# Designing a nanobody against a Bdellovibrio BON domain-containing protein

The target is a BON domain-containing protein from Bdellovibrio: MIKRLIIIFSLTLSSVGFAKTAEDQGRNARDTELTRSIREQIVADQNLSMRAKNITIISKNGLVTLKGAVATNQEQSRVEEIAKKSSGTKSVVNQTEVSTNY

The starting nanobody, numbered sequentially along its chain: QVQLVESGGGLVQAGASLRLSCAASGSIRSPDDIRLGWYRQAPGKQRELVAAIFVFPDITNYADSVKGRFTISRDRAKNMVYLQMNSLKPEDTAVYYCNFKAGYYDYNENSWGQGTQVTVSS

Structure prediction before any mutation:
Amino acid sequence: MIKRLIIIFSLTLSSVGFAKTAEDQGRNARDTELTRSIREQIVADQNLSMRAKNITIISKNGLVTLKGAVATNQEQSRVEEIAKKSSGTKSVVNQTEVSTNY
Amino acid sequence: QVQLVESGGGLVQAGASLRLSCAASGSIRSPDDIRLGWYRQAPGKQRELVAAIFVFPDITNYADSVKGRFTISRDRAKNMVYLQMNSLKPEDTAVYYCNFKAGYYDYNENSWGQGTQVTVSS
Repeated sequence: MIKRLIIIFSLTLSSVGFAKTAEDQGRNARDTELTRSIREQIVADQNLSMRAKNITIISKNGLVTLKGAVATNQEQSRVEEIAKKSSGTKSVVNQTEVSTNY
Repeated sequence: QVQLVESGGGLVQAGASLRLSCAASGSIRSPDDIRLGWYRQAPGKQRELVAAIFVFPDITNYADSVKGRFTISRDRAKNMVYLQMNSLKPEDTAVYYCNFKAGYYDYNENSWGQGTQVTVSS
């Protein structure tokens, strides 16, 4: 039961590939726009490393989860702050890790 | 899972241009965050991210060492991602890898191609 890998066997024959489809966007436009806003601010921040600019941002009903590597504790706090300030964020789960090798 | 196949590597002289291609296939769920990237790894060095494109909106980001010379782009209809590399330098010599990352609330996907060699001679 718990060891069961959830393999989503997708029968999608979509030609859309990597892009979010209109179907995906219509699922929750508010969450999509929140992710976009956080991403834009992170990438535009001149004090964030390439690593921090490439963390994963997941928004669901105002809950923002941040995942991936950042270079310093200061970066870890900064990406959380950006997410918290963004319009529509209700809470942030910061799952980023500080890595010294990038 | 997404499968990635790189092509377009080769041997070129310094100052030349090269375009790498990455063909994507397979299936995905409806992810909340999608990043396409090009990494490179020179002998004896760690793999480094050189270019990324975040899908929806299309936002690009580059390592300082390649800014102004490299351009990442994609063709949504063909499931292709490209790296245009101009003004190549010997220090750009590396194996270049295409990377796909997708974020989901309960799962992450992080898929890699097998790499394509780029060699820049002086």

Nothing here is measured in a laboratory: the structures are predictions, and each outcome is judged from the computed interface.

## 1. I59V

In the nanobody's CDR2, I59 rests against the target's helical residues R39, E40 and V43. Shortening it to valine leaves predicted binding essentially unchanged. Of those contacts, V59 keeps only V43, but the shifted pose adds others, including a hydrogen bond from binder N61 to target N54, which may compensate. The starting design remains the incumbent.

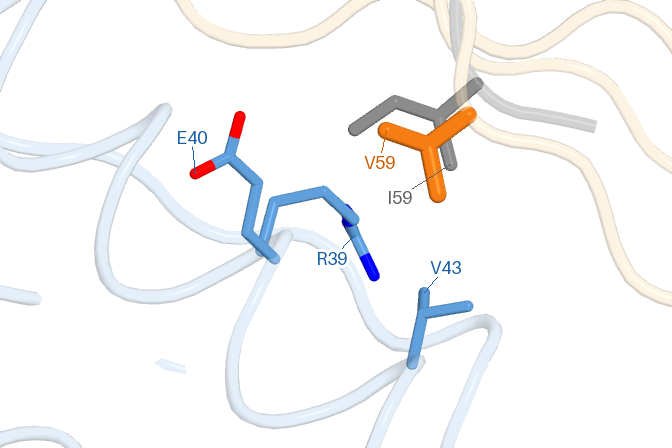
I59V beside target R39, E40 and V43, with the old side chain gray, the new one orange and target residues blue. These views use one predicted model apiece and draw its polar contacts as dashes; the text goes by what most predictions agree on, which may be fewer bonds.

## 2. G103I

G103 in CDR3 only grazes target T56 and I58. The calculation is indifferent to isoleucine here, and the incumbent stays. The larger side chain merely brushes target T56 and K67, apparently finding no pocket to fill.

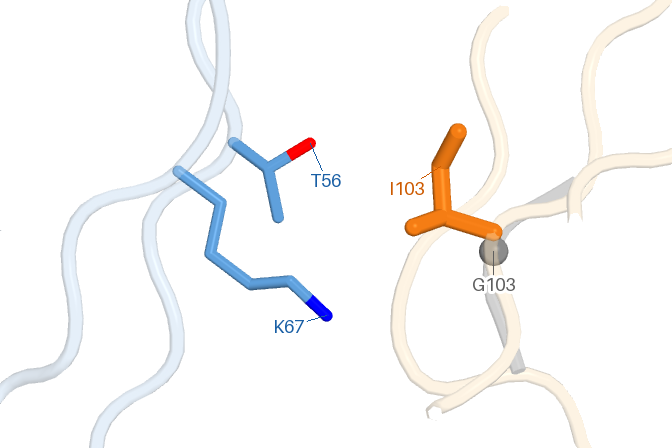
G103I near target T56 and K67, with the old binder overlaid on the new pose.

## 3. R35G and F56P

This candidate replaces CDR1's R35, which skims target N54, and CDR2's F56, which skims target T32 and R36. The pair is predicted to weaken binding and is dropped. No reliable pose emerges, so contacts cannot explain the result. Glycine loosens a backbone and proline restricts it, so either might disturb the loops.

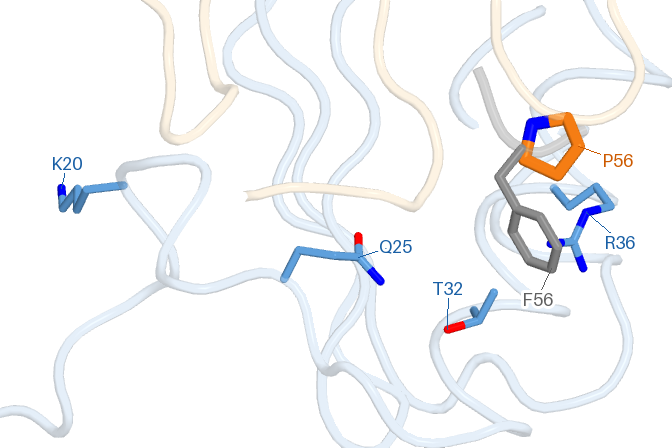
F56P with target K20, Q25, T32 and R36.

## 4. P57E

P57 in CDR2 lies against target R36. Glutamate in its place is predicted to strengthen binding greatly, and this candidate becomes the incumbent. E57 packs along target T35, R36 and R39, with a backbone hydrogen bond to R36 and a salt bridge to R39. An acid plausibly suits this arginine-bearing helix, and replacing proline also frees a backbone amide for hydrogen bonding.

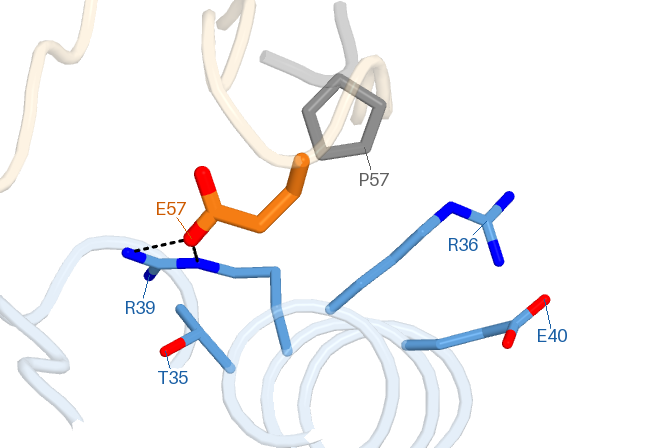
P57E with target T35, R36, R39 and E40.

## 5. D32G

CDR1's D32 forms salt bridges with target R27 and K60 and leans on I58. Removing its side chain makes no appreciable difference to predicted binding, so the incumbent keeps D32. Glycine retains only glancing contacts. Salt bridges can repay little more than the cost of shedding water, which may be the case here.

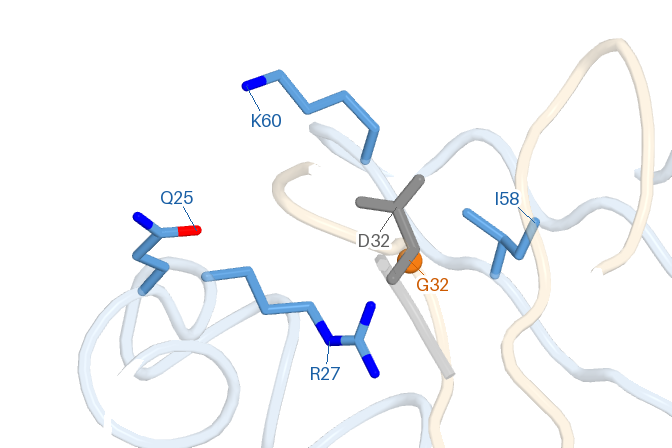
D32G with target Q25, R27, I58 and K60.

## 6. F56E

In the incumbent's pose, binder F56 lies across target K20, T21, A22 and Q25. A glutamate substitution is disfavored by the calculation and set aside. The pose moves, leaving E56 against target L5 instead. A charged group is probably a poor replacement for the ring's nonpolar packing surface.

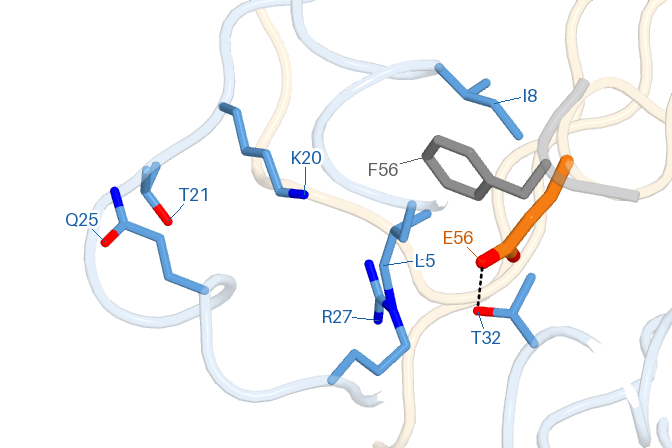
F56E with target L5, K20, T21, Q25 and nearby residues.

## 7. D32F and R35P

Both substitutions fall in CDR1. D32 pairs with target R27 and K60, while R35 now hydrogen bonds to target T56 and the N54 backbone, close to the like-charged R39. Together the changes are predicted to diminish binding, and neither is kept.

F32 and P35 still touch target I58 and N54, respectively, but the polar bonds are gone. Because position 32 tolerates glycine, suspicion falls on R35P, although this candidate does not isolate it.

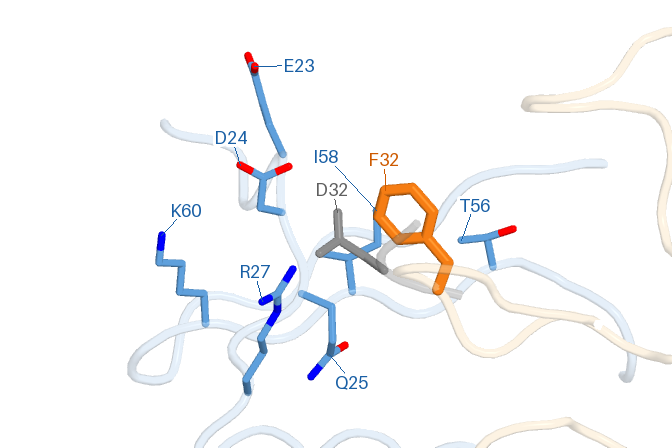
D32F with target R27, I58, K60 and nearby residues.

## 8. I59Y

Binder I59, now resting on target R39 and E40, becomes tyrosine. The substitution is predicted to weaken binding severely, and the incumbent stands. Y59 reaches target V43 as well, yet the nanobody shifts and loses contacts with target F18 and Y102. The ring may be too bulky to fit without displacing the rest of the interface.

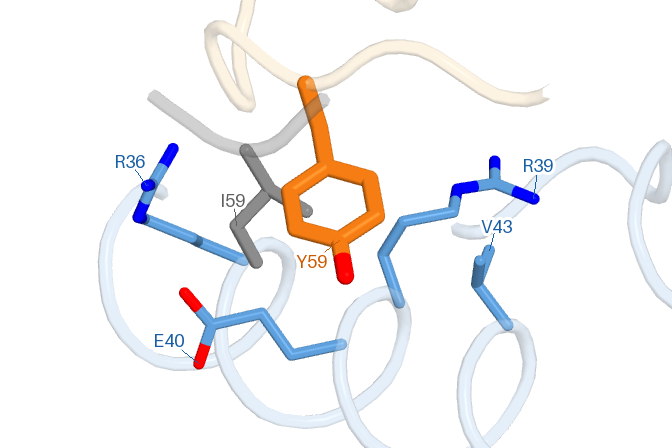
I59Y with target R36, R39, E40 and V43.

## 9. F54Y

F54 in CDR2 sits against target R39 and N54, and tyrosine adds just a hydroxyl. This candidate is favored by the calculation and takes over as incumbent. Y54 preserves the packing, extends it to target V43, and hydrogen bonds to target N54 and the K53 backbone. The likely benefit is that the hydroxyl finds polar partners while the ring stays seated.

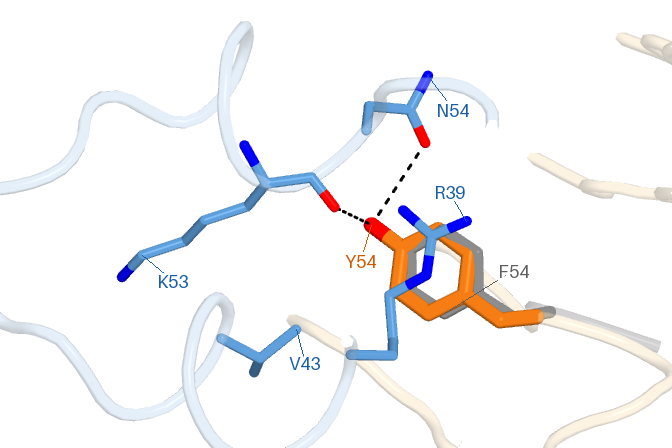
F54Y with target R39, V43, K53 and N54.

## 10. Y54R

Arginine now replaces that tyrosine, which touches target R39, V43, K53 and N54. The calculation strongly disfavors the change, so Y54 stays. R54 hydrogen bonds to the target backbone at N54 and I55, but brings a positive charge beside target R39, and binder D33 loses its salt bridge to that residue. Repulsion and the missing ring probably outweigh the new bonds.

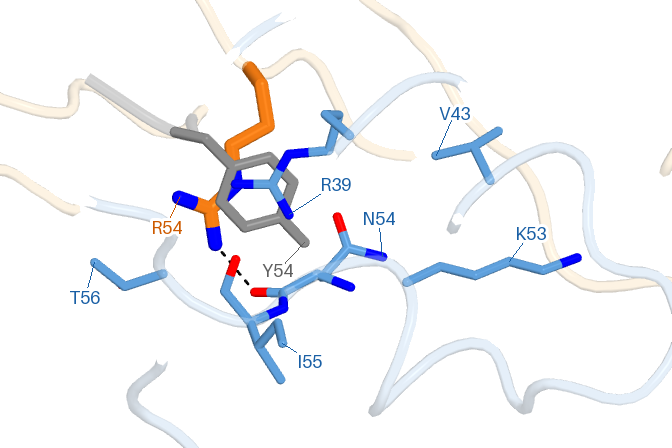
Y54R with target R39, V43, K53, N54, I55 and T56.

## 11. E57A and I59L

In CDR2, E57 currently packs and hydrogen bonds with target T35 and R36, while I59 meets target R36, R39 and E40. Changing them to alanine and leucine is predicted to diminish binding, and the incumbent is retained. A57 touches only target R39, and L59 only E40. Thinner coverage of the helix is a plausible cause, but the blame cannot be divided between the substitutions.

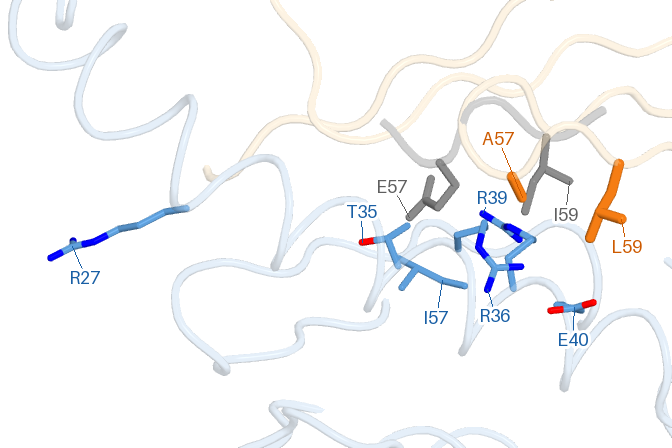
E57A and I59L with target T35, R36, R39, E40 and nearby residues.

## 12. K101R and Y105T

In CDR3, K101 lightly brushes target N54, and Y105 makes a backbone hydrogen bond to target K67. Predicted binding holds about level with both substitutions, which are not carried forward. R101 hydrogen bonds to target T56 and the N54 backbone, and T105 to target K60. These gains may be offset by the lost K67 bond and by R101's closeness to the positive target R39.

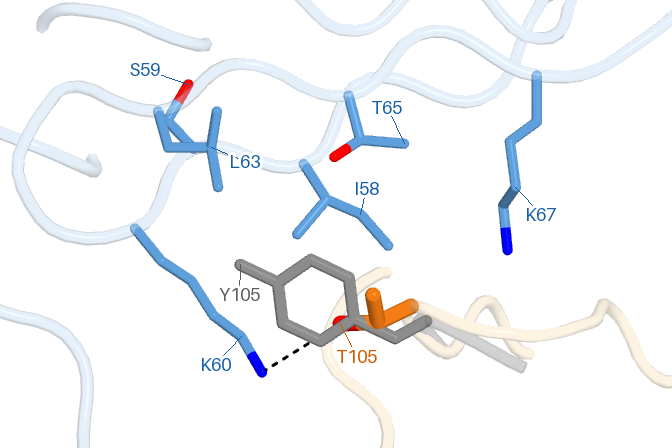
Y105T with target K60, K67 and nearby residues.

## 13. S30D and F56L

S30 in CDR1 scarcely reaches target Q25, and F56 in CDR2 now leans on target R27. Aspartate and leucine together are predicted to boost binding, giving a new incumbent.

D30 forms a salt bridge with target R27, while L56 settles against target Q25, T32 and T35. In the shifted pose, binder R29 pairs with target D24, and binder D32 trades target K60 for R27. Better charge matching and a snugger nonpolar fit could both contribute, but neither substitution is tested alone.

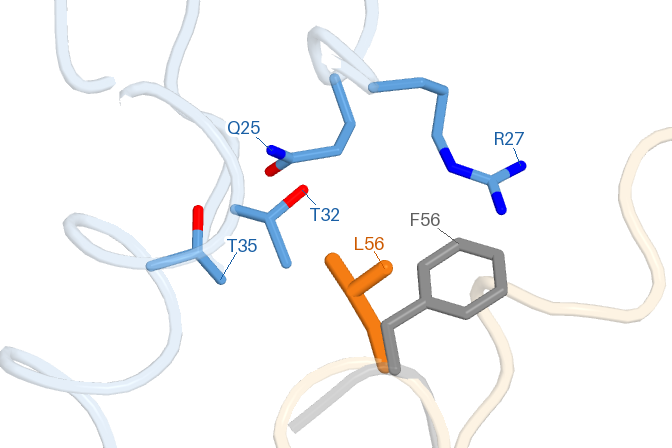
F56L with target Q25, R27, T32 and T35, the old binder overlaid on the new pose.

## 14. E57W

Binder E57 lies along target T35, R36 and R39 and again forms a salt bridge with R39. Tryptophan here is predicted to weaken binding sharply and is discarded. W57 still touches T35 and R36 but loses R39, suggesting that extra bulk cannot replace a well-placed acid.

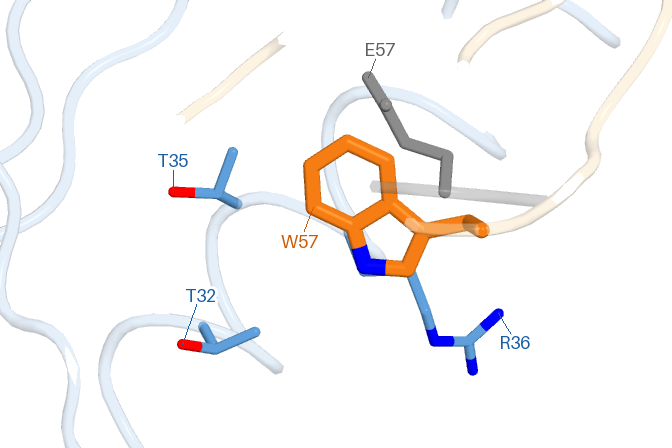
E57W with target T32, T35 and R36, the old binder overlaid on the new pose.

## 15. I59E

This candidate puts glutamate in place of binder I59, which contacts target R39 and E40. It is heavily disfavored by the calculation, and I59 stays. The modelled pose is too uncertain to interpret. One possibility is that the acid sacrifices nonpolar packing while approaching the like-charged target E40.

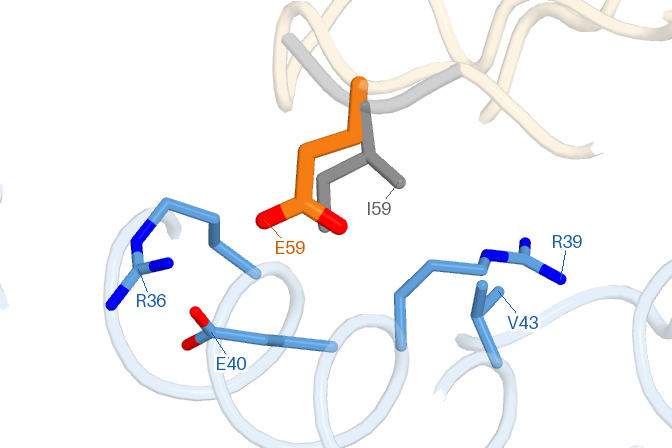
I59E overlaid on the earlier design's pose, with target R36, R39, E40 and V43.

## 16. Y54W

Binder Y54 packs against target R39 and N54 and hydrogen bonds to N54 and the K53 backbone. Enlarging it to tryptophan is predicted to diminish binding greatly, so the incumbent holds. W54 spreads over target R39, V43, K53 and N54 without those hydrogen bonds. The site seems to reward tyrosine's size and hydroxyl more than aromatic area.

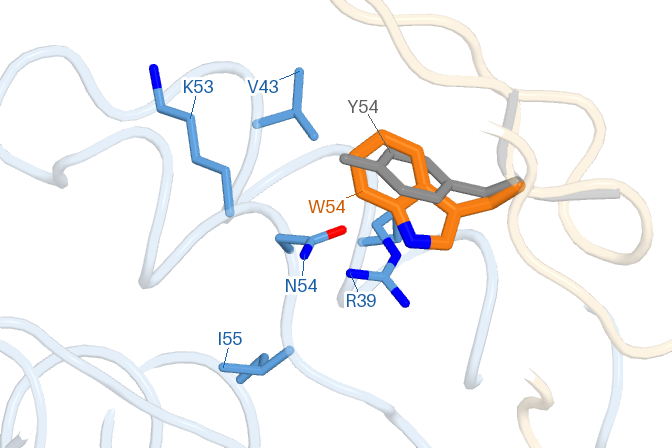
Y54W with target R39, V43, K53, N54 and I55, the old binder overlaid on the new pose.

## 17. N61E

N61 in CDR2 nestles among target V43, M50 and K53. Glutamate at this position is strongly disfavored by the calculation and is not adopted. No dependable pose is available to show why. Although target K53 offers a positive charge, burying an acid beside V43 and M50 may cost too much.

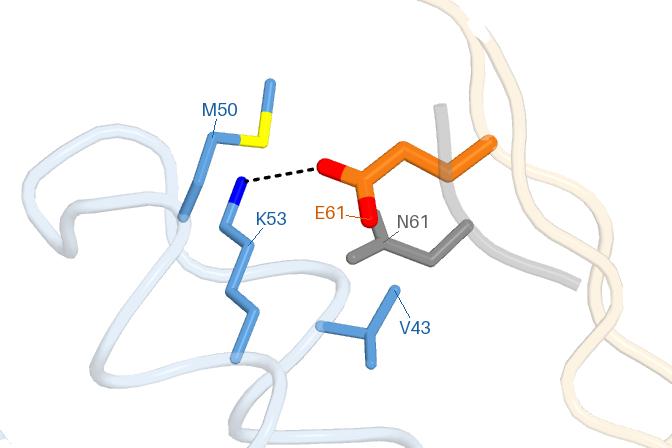
N61E with target V43, M50 and K53.

## What the predictions favor

The best design overall is candidate 13, which carries S30D, F54Y, F56L and P57E: QVQLVESGGGLVQAGASLRLSCAASGSIRDPDDIRLGWYRQAPGKQRELVAAIYVLEDITNYADSVKGRFTISRDRAKNMVYLQMNSLKPEDTAVYYCNFKAGYYDYNENSWGQGTQVTVSS

It is predicted to bind far more strongly than the starting nanobody, with a confidently modelled interface.

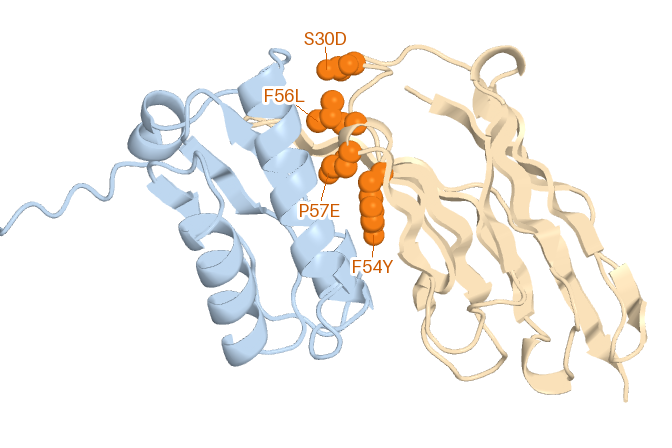
The final complex, with the target pale blue, the binder pale orange and side chains that differ from the start as orange spheres.

The clearest predicted preferences lie in CDR2, which faces the target's helical surface around R39 and N54. The calculation favors glutamate at binder position 57, near target R36 and R39, and tyrosine at 54, where it both packs and hydrogen bonds. Position 59 suits a compact branched side chain, isoleucine or valine, and 61 fares better with neutral asparagine than with glutamate.

Leucine at 56 and aspartate at 30 are favored as a pair, with CDR1's charges complementing target D24 and R27. Binder R35 appears worth retaining, though it is only ever changed alongside another residue. CDR3 and the framework also contact the target, but the CDR3 substitutions tried bring no predicted gain.

The predictions argue against large rings at 57 or 59, arginine or tryptophan at 54, and glutamate at 56, 59 or 61. They favor acids placed where they can meet a target arginine, with closely fitting uncharged side chains around them.